Scientist: This site on a bacterial peptidyl-prolyl cis-trans isomerase mixes aromatic rings, charged side chains and exposed loop backbone. How does a small protein cover the greasy parts without leaving the polar groups short of partners? We begin with a 64-residue minibinder.

The target is: MSKMYTSPPELRIDPAKNYTATLQTNKGEVEVEFFPADAPNTVNNFVCLAEDGYFDETPFHRIVKGFVIQGGDPTGTGSGGPGYQFNDETVTRDYERGILAMANAGPNTNGSQFFIVLDDLRGRLPKNYTIFGRVTGGLDVVDAIAETPTASGRSGEKSTPTEPVTLEKVTVSES

The starting binder is: MKKVKELKDDDLDIVKAEIFEEDGKYYVRFYDKDGEFLVEKEITEYYVKSKNLTLYHLNMLAFQ

The two are predicted to dock like this:
């Protein structure tokens, strides 16, 4: 049963500090660093949800080779979220391989779904998706996730993994 | 339905999107590299009027 909330978490992180995380997956570990100065509310949202166990055993439910791997929906349907939405934060970086960004359904509709960029999307994806971190280790694990066989899902897109690809736990470190 | 916009990109498995309007509503149709229709979804006018609309953008919006 996925957790549901009524409002975004209050700011708990210190944007002047360093935040990193280990994403434990059934394909291995991915190390990330966050950009709290760029996107304090988005980093705070991700960290708070992670520490509350929201992402525990959540799928990477959508895999598009050469584009993104997408997760952060405990229902695995692409329609799930935490029960609230929050505002975009200004995008000042490019969508380079390894960038973490928020999926959304239009302006100011961020919930919990996020994606990891697989390939350079400069000039292809407009800066409408808040960037909040990047992969610092385990890009080979990201690639292993991205190589998972896919089939057509409900939408008709051939992006639904045919075997489990799971974010088992997110462990956040502050320094 | 009246086609109002068409987007193409050779780097995705979904290579084309056509946007249609009917009675003030907008719909996007996606096609694969073989010309096969995949799915139609309703989208808001906001995206139709966007100067930065790309096939990648529509893909992110339509296939969550």

Colleague: Every structure and outcome here is a prediction, and none rests on a binding measurement. The starting binder has no reliable placement on the target. It is our first reference, and any mutant that outranks the reference replaces it and receives the next edit.

Scientist: What does Ala62→Leu do? It sits in a binder loop, with no contacts we can assign.

Colleague: The mutant ranks far better and becomes the reference. Leu62 has no consistent partner on the target, though, so its contacts don't explain the gain.

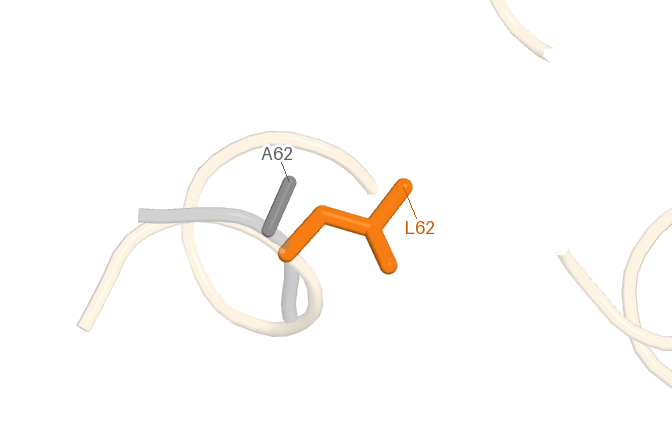
Ala62→Leu is shown with the old side chain gray and the new one orange; target residues, blue in close-ups, are too distant to appear here. Each close-up shows one of several predicted models, with close polar atoms joined by dashes; the text counts only contacts that most of the models share.

Scientist: Leu61, in the binder's second helix, rests against target Ala105. What about Leu61→Asn?

Colleague: Predicted binding is essentially unchanged, so Leu61 stays. Asn61 touches and hydrogen-bonds to target Tyr129, and binder Tyr46 and His57 gain hydrogen bonds to target Asn128. However, His57 loses its bond and packing with Tyr129, so the changes may cancel.

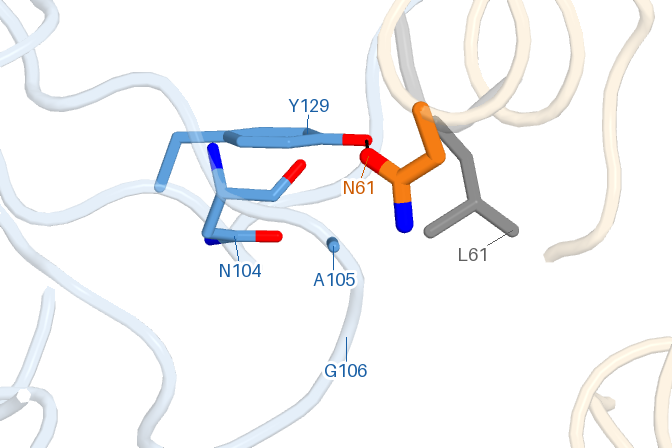
Leu61→Asn is shown with target Asn104, Ala105, Gly106 and Tyr129.

Scientist: In the same helix, Asn59 hydrogen-bonds to target Arg62 and Glu157 and lies against target Phe67. How does Asn59→Phe fare?

Colleague: It ranks far worse, with no dependable binding mode. A phenyl ring cannot replace the amide's hydrogen bonds, which probably matters beside two charged residues.

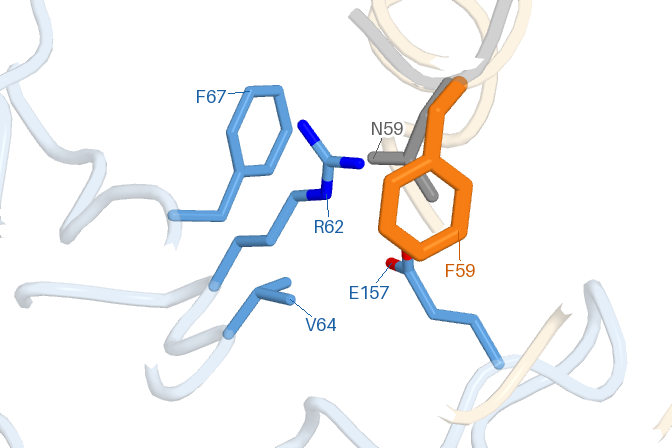
Asn59→Phe is shown with target Arg62, Val64, Phe67 and Glu157.

Scientist: And Phe63→Ile? This binder loop residue touches target Ser155 and Glu157, with a backbone hydrogen bond to target Arg62.

Colleague: Predicted binding is greatly improved, and Ile63 joins Leu62 in the reference. Ile63 lies against target Gly78. Binder Tyr46 gains contacts with target Gly106 and Asn128, and binder Tyr47 bonds to the Gly106 backbone. Meanwhile binder Met60 leaves target Leu125, and binder Gln64 leaves target His61 and Gly78. The smaller, branched side chain may let the whole binder settle differently.

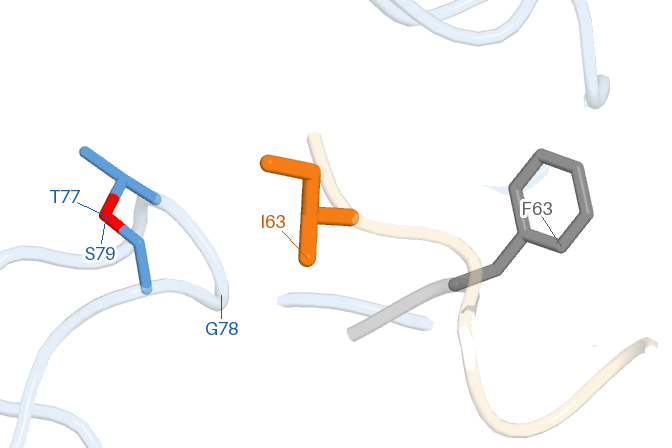
Phe63→Ile is shown with target Thr77, Gly78 and Ser79, the old binder laid onto the new pose.

Scientist: Binder loop residue Thr54 leans on target Arg124 and hydrogen-bonds to its backbone. What happens with Thr54→Ala?

Colleague: That mutant is predicted to bind far worse and cannot be placed reliably. Alanine has no hydroxyl, so the loop likely loses an anchor.

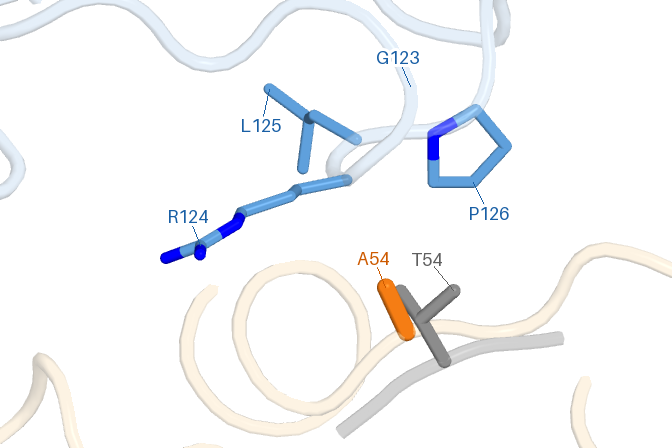
Thr54→Ala is shown with target Gly123, Arg124, Leu125 and Pro126.

Scientist: Nearby in the binder loop, Asn52 just grazes target Pro126. What of Asn52→Ser?

Colleague: It ranks worse. Ser52 brushes target Pro126 and Asn128, while binder His57 loses its packing against Asn128. The cost may be indirect, through a shift in the loop.

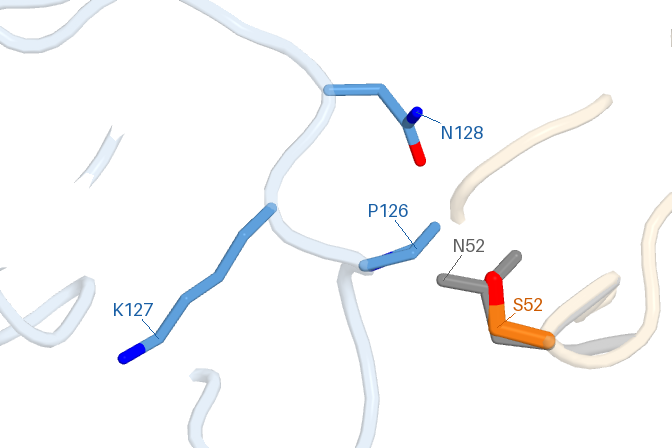
Asn52→Ser is shown with target Pro126, Lys127 and Asn128.

Scientist: Tyr47, in the binder's first helix, has that hydrogen bond to the backbone of target Gly106. How about Tyr47→His?

Colleague: Predicted binding is sharply reduced. His47 only skims target Ala105 and Gly106, probably being too short to make the bond. Farther off, binder Leu62 loses the contacts it has in the reference with target Ser155 and Glu157, binder Ile63 moves from target Gly78 to Glu157, and binder Gln64 bonds to the backbone of target Asn104.

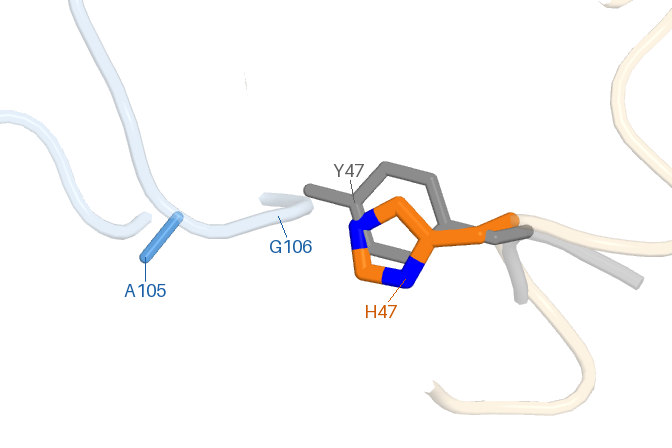
Tyr47→His is shown with target Ala105 and Gly106.

Scientist: Its neighbour Tyr46 covers target Gly106 and Pro107 and hydrogen-bonds to target Asn128. What does Tyr46→Leu give?

Colleague: A far worse ranking, and no trustworthy placement. Leucine is hydrophobic but offers neither a flat ring to lay over glycine and proline nor a hydroxyl. Either loss could be responsible.

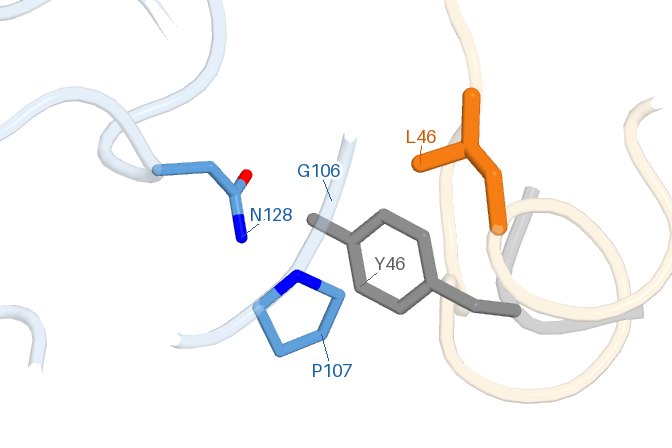
Tyr46→Leu is shown with target Gly106, Pro107 and Asn128, the mutant laid onto the reference pose.

Scientist: Back at binder Asn59, now bonded to target Arg62 and touching target Phe67, what about Asn59→Arg?

Colleague: It is predicted to bind better and becomes the reference. Arg59 keeps the backbone hydrogen bond to Arg62 and the Phe67 contact, and lies along target Glu157, forming a salt bridge. Binder Leu12 also reaches target Gly66. The salt bridge plausibly outweighs repulsion between the two nearby arginines.

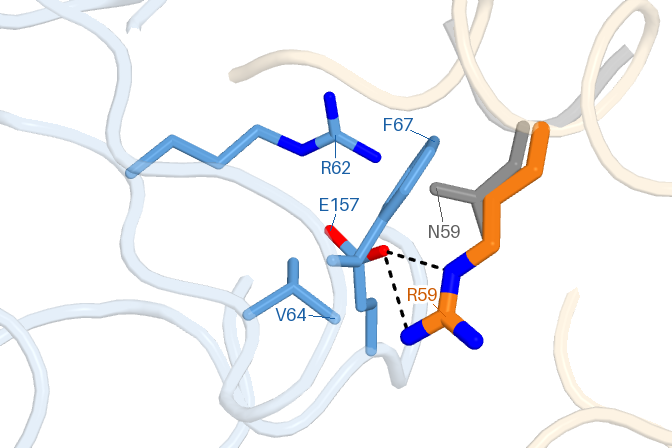
Asn59→Arg is shown with target Arg62, Val64, Phe67 and Glu157.

Scientist: Met60, in the binder's second helix, sits among target Phe67, Phe115 and Tyr129. How does Met60→Phe do?

Colleague: It ranks far worse, and the binding mode becomes uncertain. Although the pocket is aromatic, a broad, rigid ring may not fit where a slender, flexible methionine does.

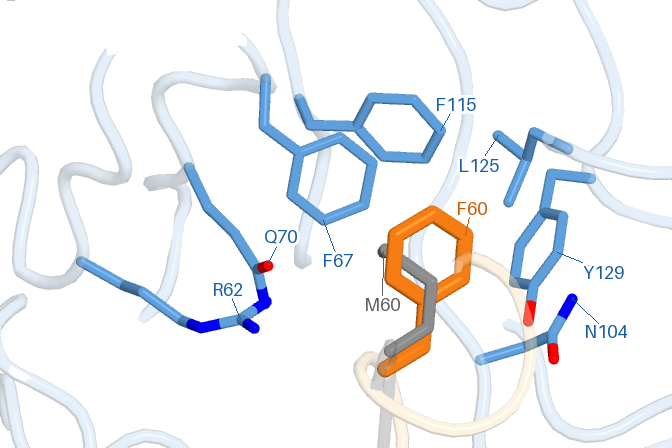
Met60→Phe is shown laid onto the reference pose, with target residues including Phe67, Phe115 and Tyr129.

Scientist: What about Thr54→Asp, at the binder position that bonds to the backbone of target Arg124?

Colleague: Predicted binding is greatly reduced, with no reliable complex to inspect. Aspartate is polar but normally cannot donate a hydrogen bond. Taken with alanine, this suggests the position needs threonine's hydroxyl, its branched shape, or both.

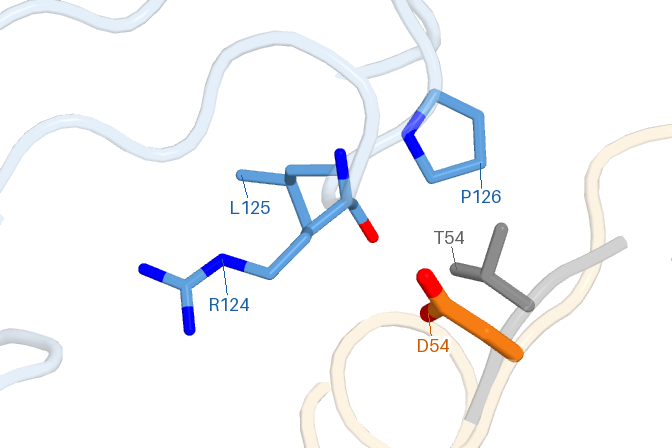
Thr54→Asp is shown with target Arg124, Leu125 and Pro126.

Scientist: And Met60→Ser, where the binder meets the target's aromatic rings?

Colleague: The mutant ranks far worse and finds no convincing position. Serine is short and polar, so it would likely leave the pocket unfilled.

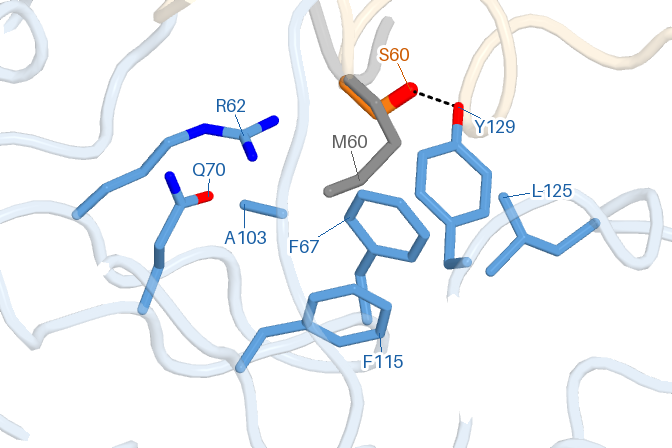
Met60→Ser is shown with target residues including Phe67, Phe115 and Tyr129.

Scientist: Binder loop residue Leu12 lies against target Gly66 and Phe67. What follows from Leu12→Ala?

Colleague: It is predicted to bind far worse. Ala12 makes no lasting contact, and binder Tyr56 loses its contact with target Leu125. Leucine's reach seems to help cover Phe67 and steady the surrounding packing.

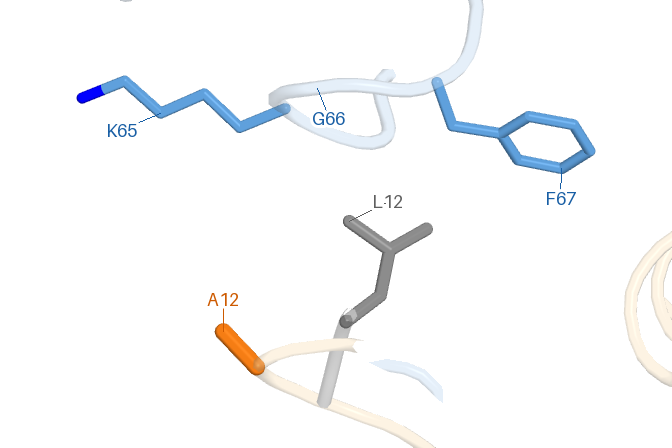
Leu12→Ala is shown with target Lys65, Gly66 and Phe67.

Scientist: In the reference, binder Leu62 rests on target Ser155 and Glu157. How about Leu62→Tyr?

Colleague: That ranks far worse, leaving the placement in doubt. The ring may be too bulky beside this target loop. Since alanine also trails leucine, albeit in an earlier background, a medium size may suit the position.

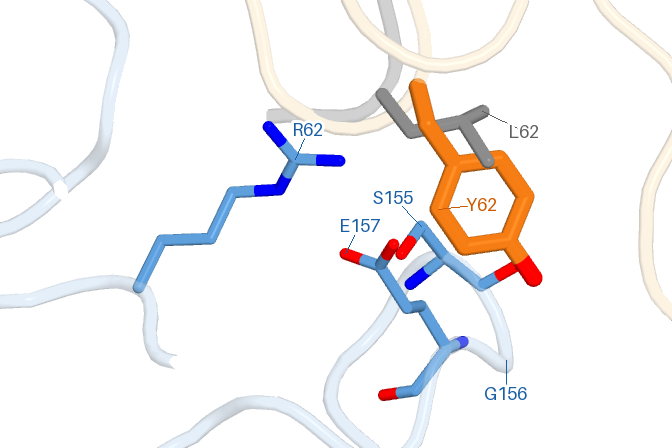
Leu62→Tyr is shown with target Arg62, Ser155, Gly156 and Glu157.

Scientist: What does Met60→Glu do at the binder's contact with target Phe67, Phe115 and Tyr129?

Colleague: Predicted binding is strongly reduced, and no clear arrangement emerges. Glutamate approaches methionine in length, but stripping water from a carboxylate to bury it among rings is probably too costly.

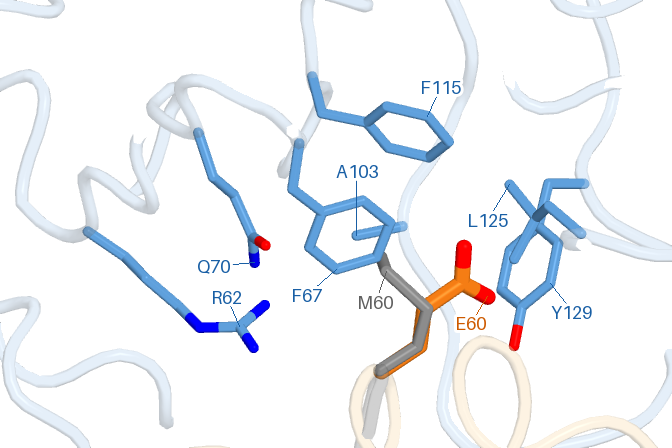
Met60→Glu is shown laid onto the reference pose, with target residues including Arg62, Phe67, Phe115 and Tyr129.

Scientist: Leu38, on the binder's fourth strand, touches target Gly156. What about Leu38→Lys?

Colleague: It ranks worse. Lys38 still touches Gly156, so the contacts offer no explanation.

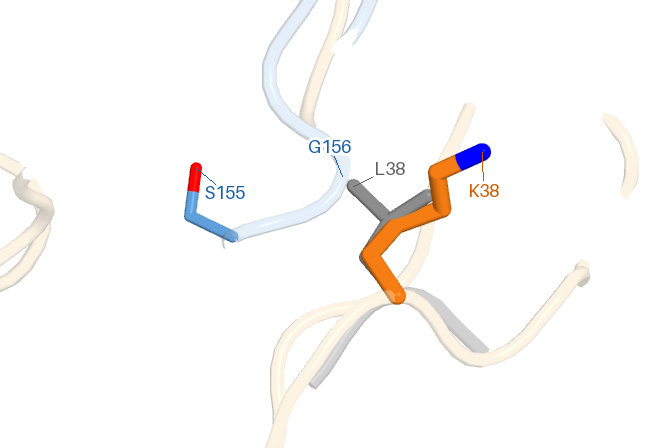
Leu38→Lys is shown with target Ser155 and Gly156.

Scientist: Binder Arg59 pairs with target Glu157 and lies on target Phe67, close to the positive charge of target Arg62. How does Arg59→Phe fare?

Colleague: It is predicted to bind far worse. Phe59 keeps the backbone bond to Arg62 and the Phe67 contact, and the repulsion disappears, but so does all contact with Glu157. As with Asn59→Phe, packing alone seems insufficient here.

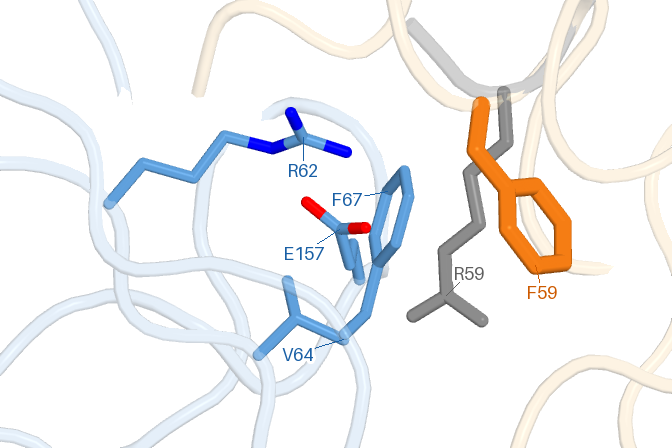
Arg59→Phe is shown with target Arg62, Val64, Phe67 and Glu157.

Scientist: Which design comes out best overall?

Colleague: The one carrying Ala62→Leu + Phe63→Ile + Asn59→Arg. It ranks far better than the start, and its interface is predicted with confidence.

Its sequence is: MKKVKELKDDDLDIVKAEIFEEDGKYYVRFYDKDGEFLVEKEITEYYVKSKNLTLYHLRMLLIQ

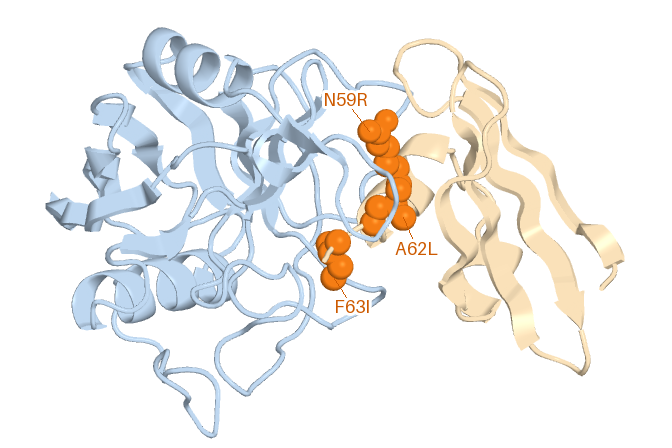
The final complex is shown with the target pale blue, the binder pale orange and the edited side chains Arg59, Leu62 and Ile63 as orange spheres.

Scientist: So what does this target want from a binder?

Colleague: At the centre, the predictions favor a flexible, nonpolar side chain, binder Met60, among target Phe67, Phe115 and Tyr129, with binder Leu12 also covering Phe67. Binder Tyr56 lies against target Phe67, Leu121, Arg124 and Leu125, and binder His57 bonds to target Tyr129, though no edit tests either.

Around that centre they favor hydroxyls that reach the target's loops: binder Thr54 to the Arg124 backbone, binder Tyr47 to the Gly106 backbone, and binder Tyr46 to Asn128. Binder position 59 does best with arginine, which can pair with target Glu157, while binder positions 62 and 63 do best with medium-sized aliphatic residues.

On the binder, they strongly disfavor an aromatic, small polar or acidic replacement at 60, aromatic rings at 59, 62 and 63, alanine or aspartate at 54, and shorter side chains at 12, 46 and 47. Serine at 52 and lysine at 38 carry smaller predicted costs.